# Minibinder contacts on an actinomycete NIPSNAP domain

A lysine projecting from a helix was the landmark of this site on a NIPSNAP domain-containing protein from Actinomycetes. Helices, loops and strands of the target surrounded it, facing a helical minibinder of 86 residues. All structures and binding effects described here were computed; none was measured.

Target sequence: MIYELREYVAHDHTTDRVHDRFQKATIPLFERHGLELMGFWVDAGDPRRIVYLLRFEDEQAQRRAWEGFQKDPEWKDAKQTSETDGPIVAEMSSRNLLEVPYWPSSDTGGTR

Starting binder: SDELSEEEKALMREIAEEVVRLYLKEQGLPVDPKRVAAYKATLLRNLRNPSKQNLAEMFDLDSPDQVIAFLRKAYKEYLEEQAKKR

Each variant was made from, and compared with, the baseline, meaning the best design up to that point. All mutations were in the binder.

## The binder's helices and the loop after helix 3

Y39H, D60G and L61A together were predicted to weaken binding sharply. Binder Tyr39 had hydrogen-bonded to target Glu83 and lain against Gly86 and Pro87. In the binder's loop, Asp60 had formed a salt bridge with that lysine, target Lys79, while the Leu61 backbone bonded to target Gln70. The variant could not be placed reliably, leaving the responsible mutation unknown.

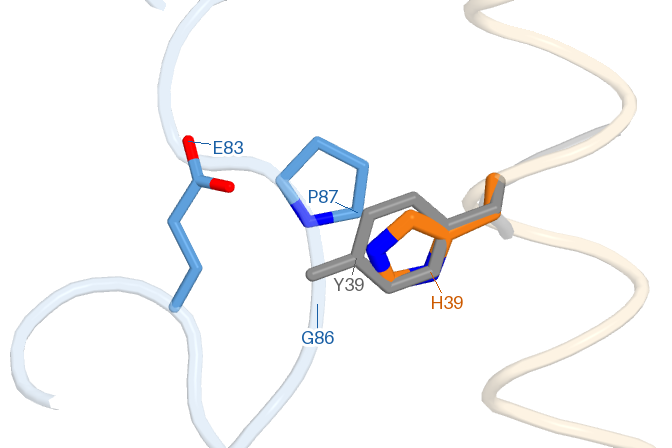
Y39H near target Glu83, Gly86 and Pro87, with the old side chain gray, the new one orange and target residues blue. Here and below, any dashes link polar atoms that lie close in one sampled model; the text counts only contacts that most of the models share.

With A38N, D60K and D62E, computed binding fell steeply, and no dependable complex emerged. Binder Ala38 had touched target Pro87, while Asp60 and Asp62 had paired with target Lys79 and Lys76. Adding a lysine beside these positive charges may have caused repulsion, though it was not tested alone.

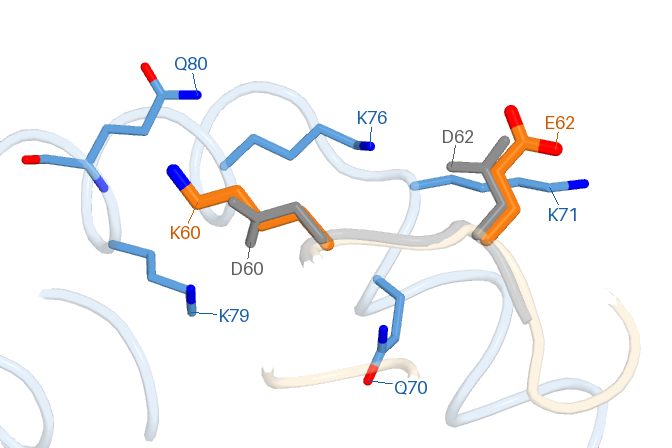
D60K and D62E, laid onto the earlier design's pose, near target Lys71, Lys76 and Lys79.

The variant carrying Q27F, Q53S and L61V was less likely to bind, by the model. Binder Phe27 gained contact with target Lys79 and Gln80, and Val61 kept the backbone bond to target Gln70. The short Ser53, however, lost the glutamine's contacts with target Trp66 and Gln70, and the binder's Asp60 and Asp62 lost their bonds to target Lys76. These losses apparently outweighed the new packing.

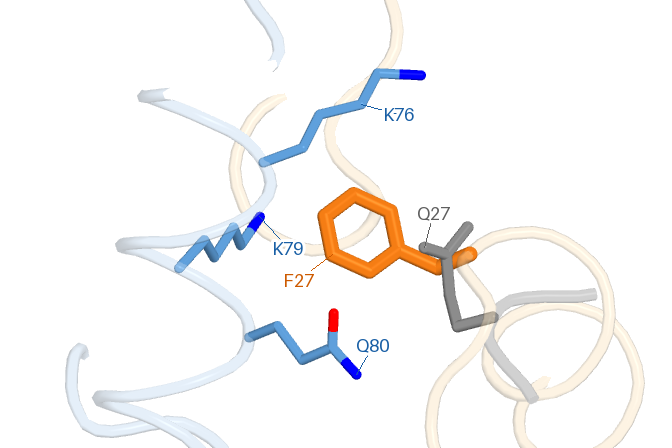
Q27F near target Lys76, Lys79 and Gln80.

Combining Q27S, Y39L and E57H lowered computed binding greatly. Binder Gln27 had only grazed the target, but Glu57 had formed a salt bridge with target Arg6 and a hydrogen bond with Tyr8. Histidine lacked that negative charge, and leucine lacked the ring and hydroxyl of binder Tyr39. The variant's placement was too uncertain to separate these effects.

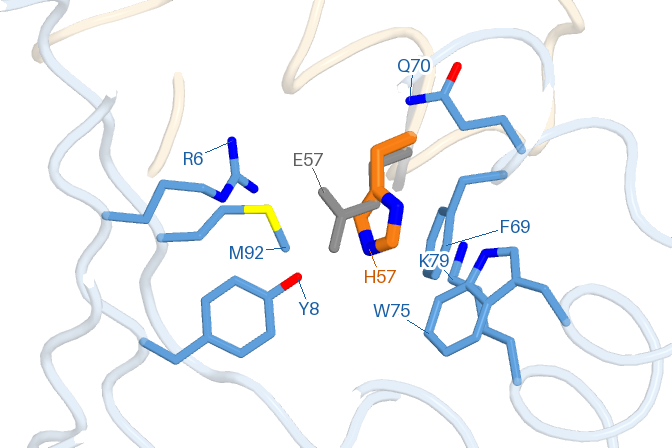
E57H near target Arg6, Tyr8 and Met92.

Y39F, E57D and D62P also made binding far less likely, by the model, and left the arrangement unresolved. Phenylalanine removed the hydroxyl that had met target Glu83, aspartate shortened the reach toward target Arg6, and proline removed the charge paired with target Lys76. Any of these could have contributed.

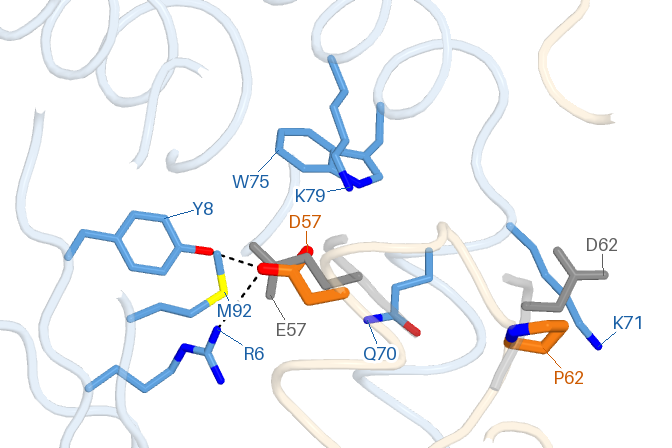
E57D and D62P near target Arg6, Tyr8 and Lys71.

## The target's strand and the flanks of the site

N54L alone was predicted to strengthen binding, and this variant became the baseline. On binder helix 3, Asn54 had hydrogen-bonded to target Arg6 and touched Met92. Leucine gave up the bond but lay along target Met92, Ser93 and Ser94. Broader coverage of this strand seemed to be worth more than the polar contact.

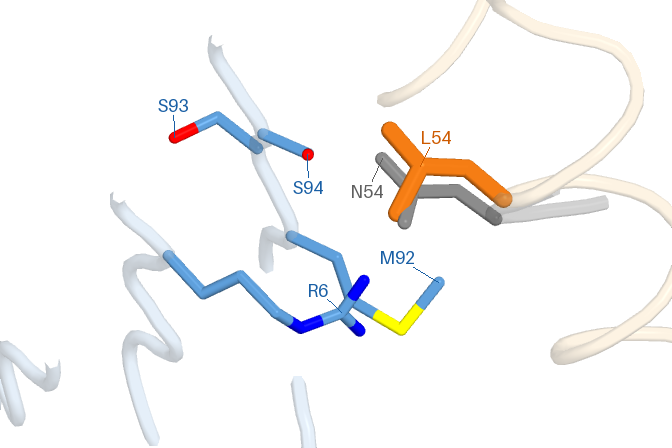
N54L near target Arg6, Met92, Ser93 and Ser94.

Computed binding dropped sharply with S1G and Q53L. Binder position 1 had no lasting target contact in either form, making Q53L the likelier cause. Leucine could not reproduce the glutamine's hydrogen bond to target Gln70, and it left Trp66 to brush Ser94. Binder Asn46 also lost its bond to the target's Ala90 backbone, and Leu54 lost contact with target Ser94.

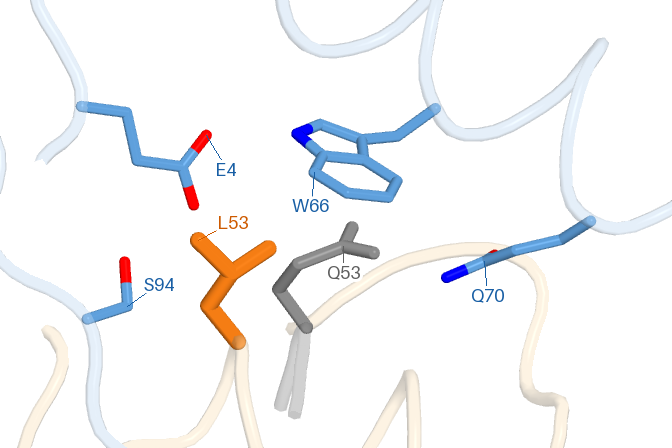
Q53L near target Trp66, Gln70 and Ser94.

The pair Y39K and L54E left the binder far less likely to bind, by the model, with no trustworthy placement. Charged side chains replaced both the ring against target Gly86 and Pro87 and the leucine along the strand. Burying charge on these largely uncharged surfaces may have been costly.

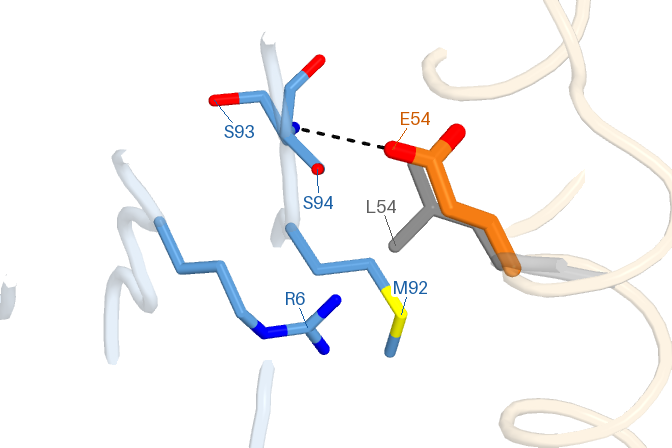
L54E near target Arg6, Met92, Ser93 and Ser94.

R35D with L61E was predicted to weaken binding severely. Binder Arg35 had donated hydrogen bonds to the backbone of target Glu83 and Thr84, which aspartate could not do, and the new charge might have been repelled by target Glu83 and Asp85. Binder Leu61 had bonded to target Gln70 through its backbone. Without a reliable complex, neither mutation could be singled out.

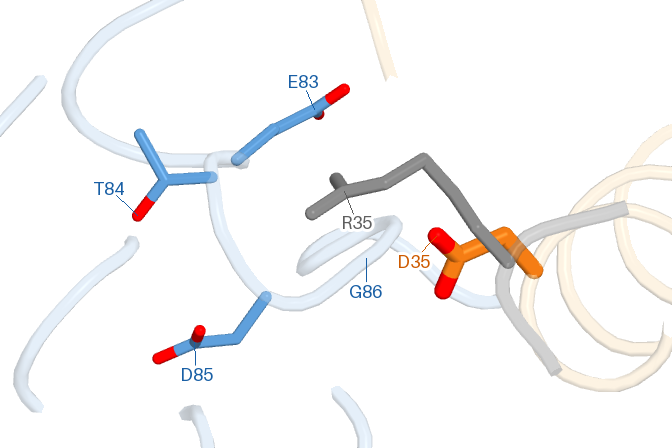
R35D near target Glu83, Thr84 and Asp85.

## Around target Pro87 and Trp66

Y39W and S63N raised computed binding and were both carried forward. Binder Trp39 lost the hydrogen bond to target Glu83 but rested against it, Gly86 and Pro87, and binder Thr42 now reached Pro87 too. Binder Asn63 added a hydrogen bond to target Glu67, which serine had only touched. The larger ring, the new bond or both may have outweighed contacts lost by binder Arg35 and Glu57.

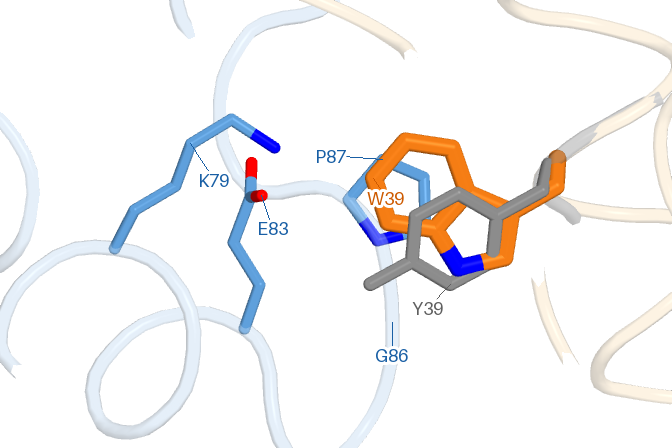
Y39W near target Lys79, Glu83, Gly86 and Pro87.

A variant with Y23N and Q53N was much less likely to bind, by the model, and its position on the target was uncertain. Binder Tyr23 had hydrogen-bonded to target Lys79, and Gln53 had spanned target Trp66 and Gln70. Asparagine remained polar but may have been too short at either position.

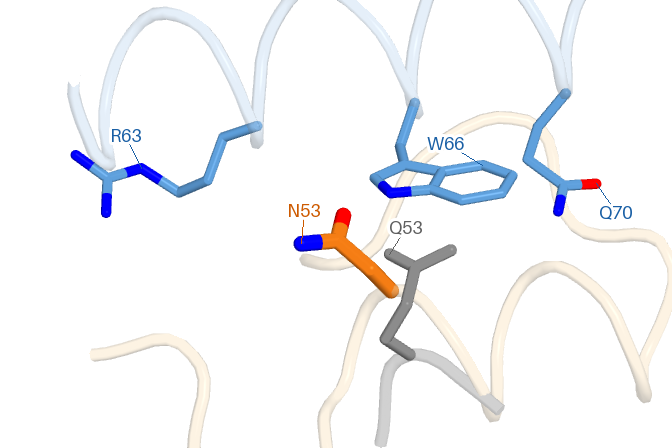
Q53N near target Trp66 and Gln70.

L54H left computed binding about unchanged, and leucine was retained. Histidine covered the same target residues, Met92 through Ser94, and added a hydrogen bond to Ser94, while binder Glu57 gained contact with target Trp66 and Met92. This suggested that covering the strand mattered more than being strictly nonpolar.

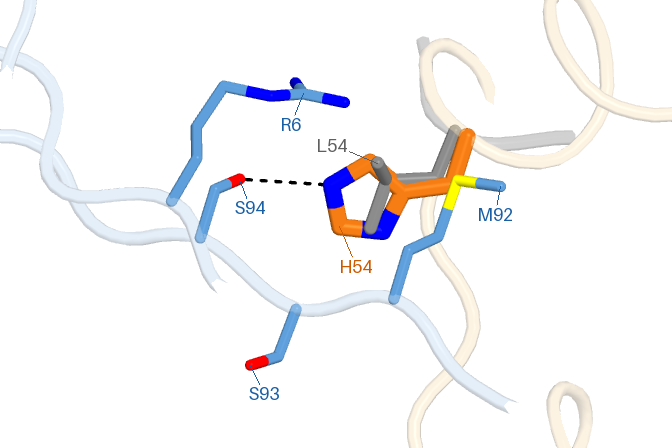
L54H near target Met92, Ser93 and Ser94.

Together, W39K, N46S and D60G sent computed binding far down and gave no credible complex. They removed the ring over target Pro87, the amide that bonded to the target's Ala90 and Met92 backbone, and the charge paired with target Lys79. The cost of each remained unknown.

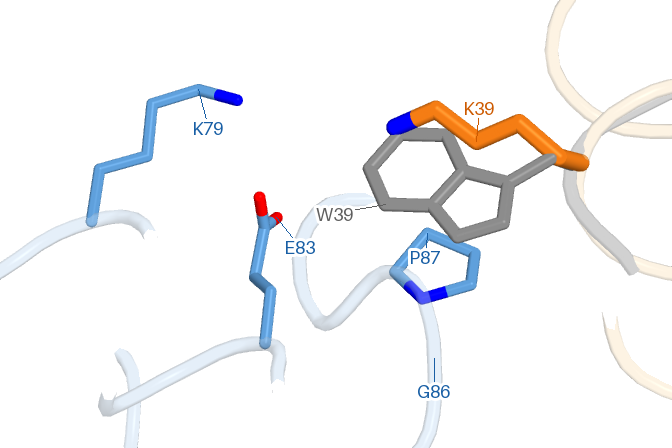
W39K, laid onto the earlier design's pose, near target Glu83, Gly86 and Pro87.

## Target Gln70 and its neighbors

R45A, A56S and D60S were jointly predicted to strengthen binding and entered the baseline. Binder Ser56 hydrogen-bonded to target Gln70, which alanine had hardly reached. Binder Ser60 replaced the salt bridge to target Lys79 with a hydrogen bond and kept the backbone bond to Lys76. Ala45 gave up most of the arginine's contact with target Ala90 and Glu91, while binder Glu57 gained target Trp66. Neither original charge was therefore essential in this combination.

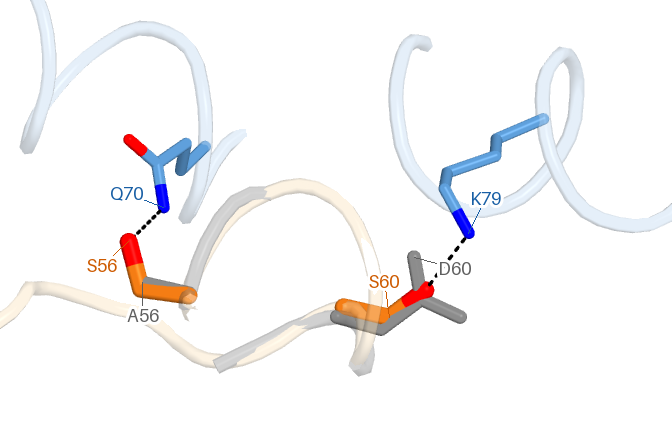
D60S and A56S near target Gln70 and Lys79.

Computed binding went down with S56A and N63D. Restoring alanine removed the side-chain bond to target Gln70, and binder Asp63 put a negative charge beside target Glu67, where asparagine had formed a hydrogen bond. Binder Glu57 regained a bond to target Tyr8 but lost contact with Trp66 and Gln70. Both the missing bonds and the repulsion were plausible causes.

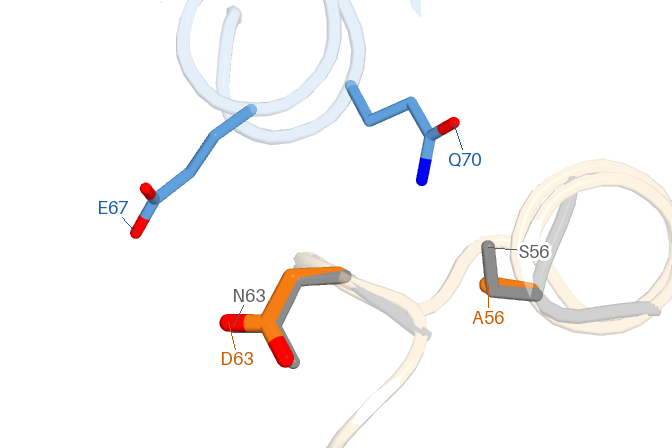
N63D and S56A near target Glu67 and Gln70.

E57F by itself was predicted to weaken binding drastically. Binder Glu57 had paired with target Arg6 while lying against Trp66 and Gln70. A bulky, neutral ring could not form that salt bridge and may have crowded the site, although the modelled complex was too uncertain to show this.

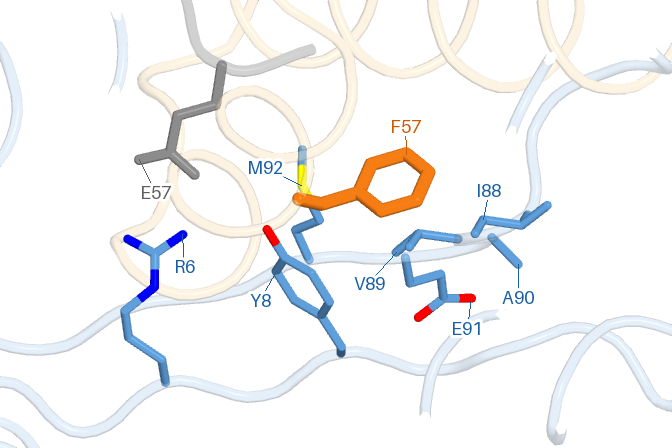
E57F, laid onto the earlier design's pose, near target Arg6, Tyr8 and Met92.

A38M, D62T and N63R made the binder far less likely to bind, by the model, and no convincing placement was found. Methionine added bulk beside target Pro87, threonine removed the charge paired with target Lys76, and arginine replaced the amide bonded to target Glu67. Any attraction between that arginine and Glu67 was not enough to offset the combined changes.

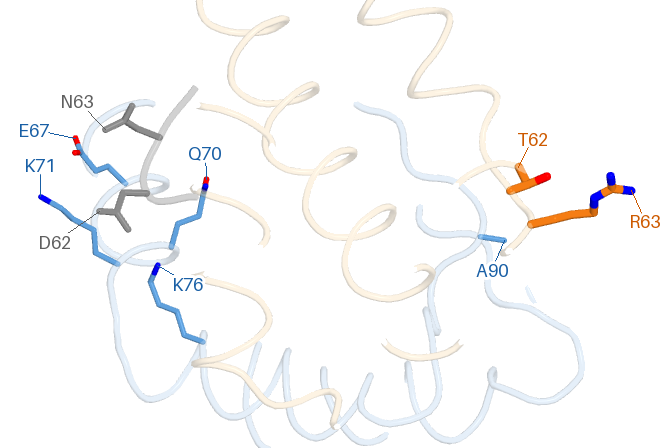
D62T and N63R, laid onto the earlier design's pose, near target Glu67, Lys71 and Lys76.

## What the target wanted

The best design carried Y39W, R45A, N54L, A56S, D60S and S63N. Its predicted binding was far stronger than that of the starting binder, and its interface was modelled with confidence.

Final binder: SDELSEEEKALMREIAEEVVRLYLKEQGLPVDPKRVAAWKATLLANLRNPSKQLLSEMFSLDNPDQVIAFLRKAYKEYLEEQAKKR

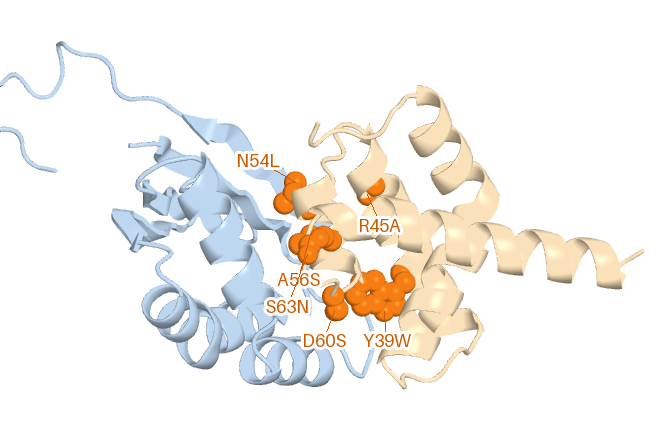
The final complex, with the target pale blue, the binder pale orange and side chains that differ from the start as orange spheres.

The predictions favored a large aromatic side chain at binder position 39, over target Gly86 and Pro87, and leucine or histidine at 54, along the target's Met92 to Ser94 strand. They also favored glutamate at 57, facing target Arg6, and glutamine at 53, spanning target Trp66 and Gln70. Single mutations supported the choices at 54 and 57; the rest were inferred from combinations.

Small, neutral hydrogen-bonding groups suited binder positions 56, 60 and 63, opposite target Gln70, Lys79 and Glu67. Binder Tyr23, Arg35, Asn46 and Asp62 supplied further bonds to target Lys79, the Thr84 backbone, the strand backbone and Lys76, respectively, and were retained throughout.

The models argued against a bulky ring at binder position 57 and against shorter or nonpolar residues at 53. More tentatively, they disfavored lysine at 39, glutamate at 54, and like charges facing target Lys79 or Glu67.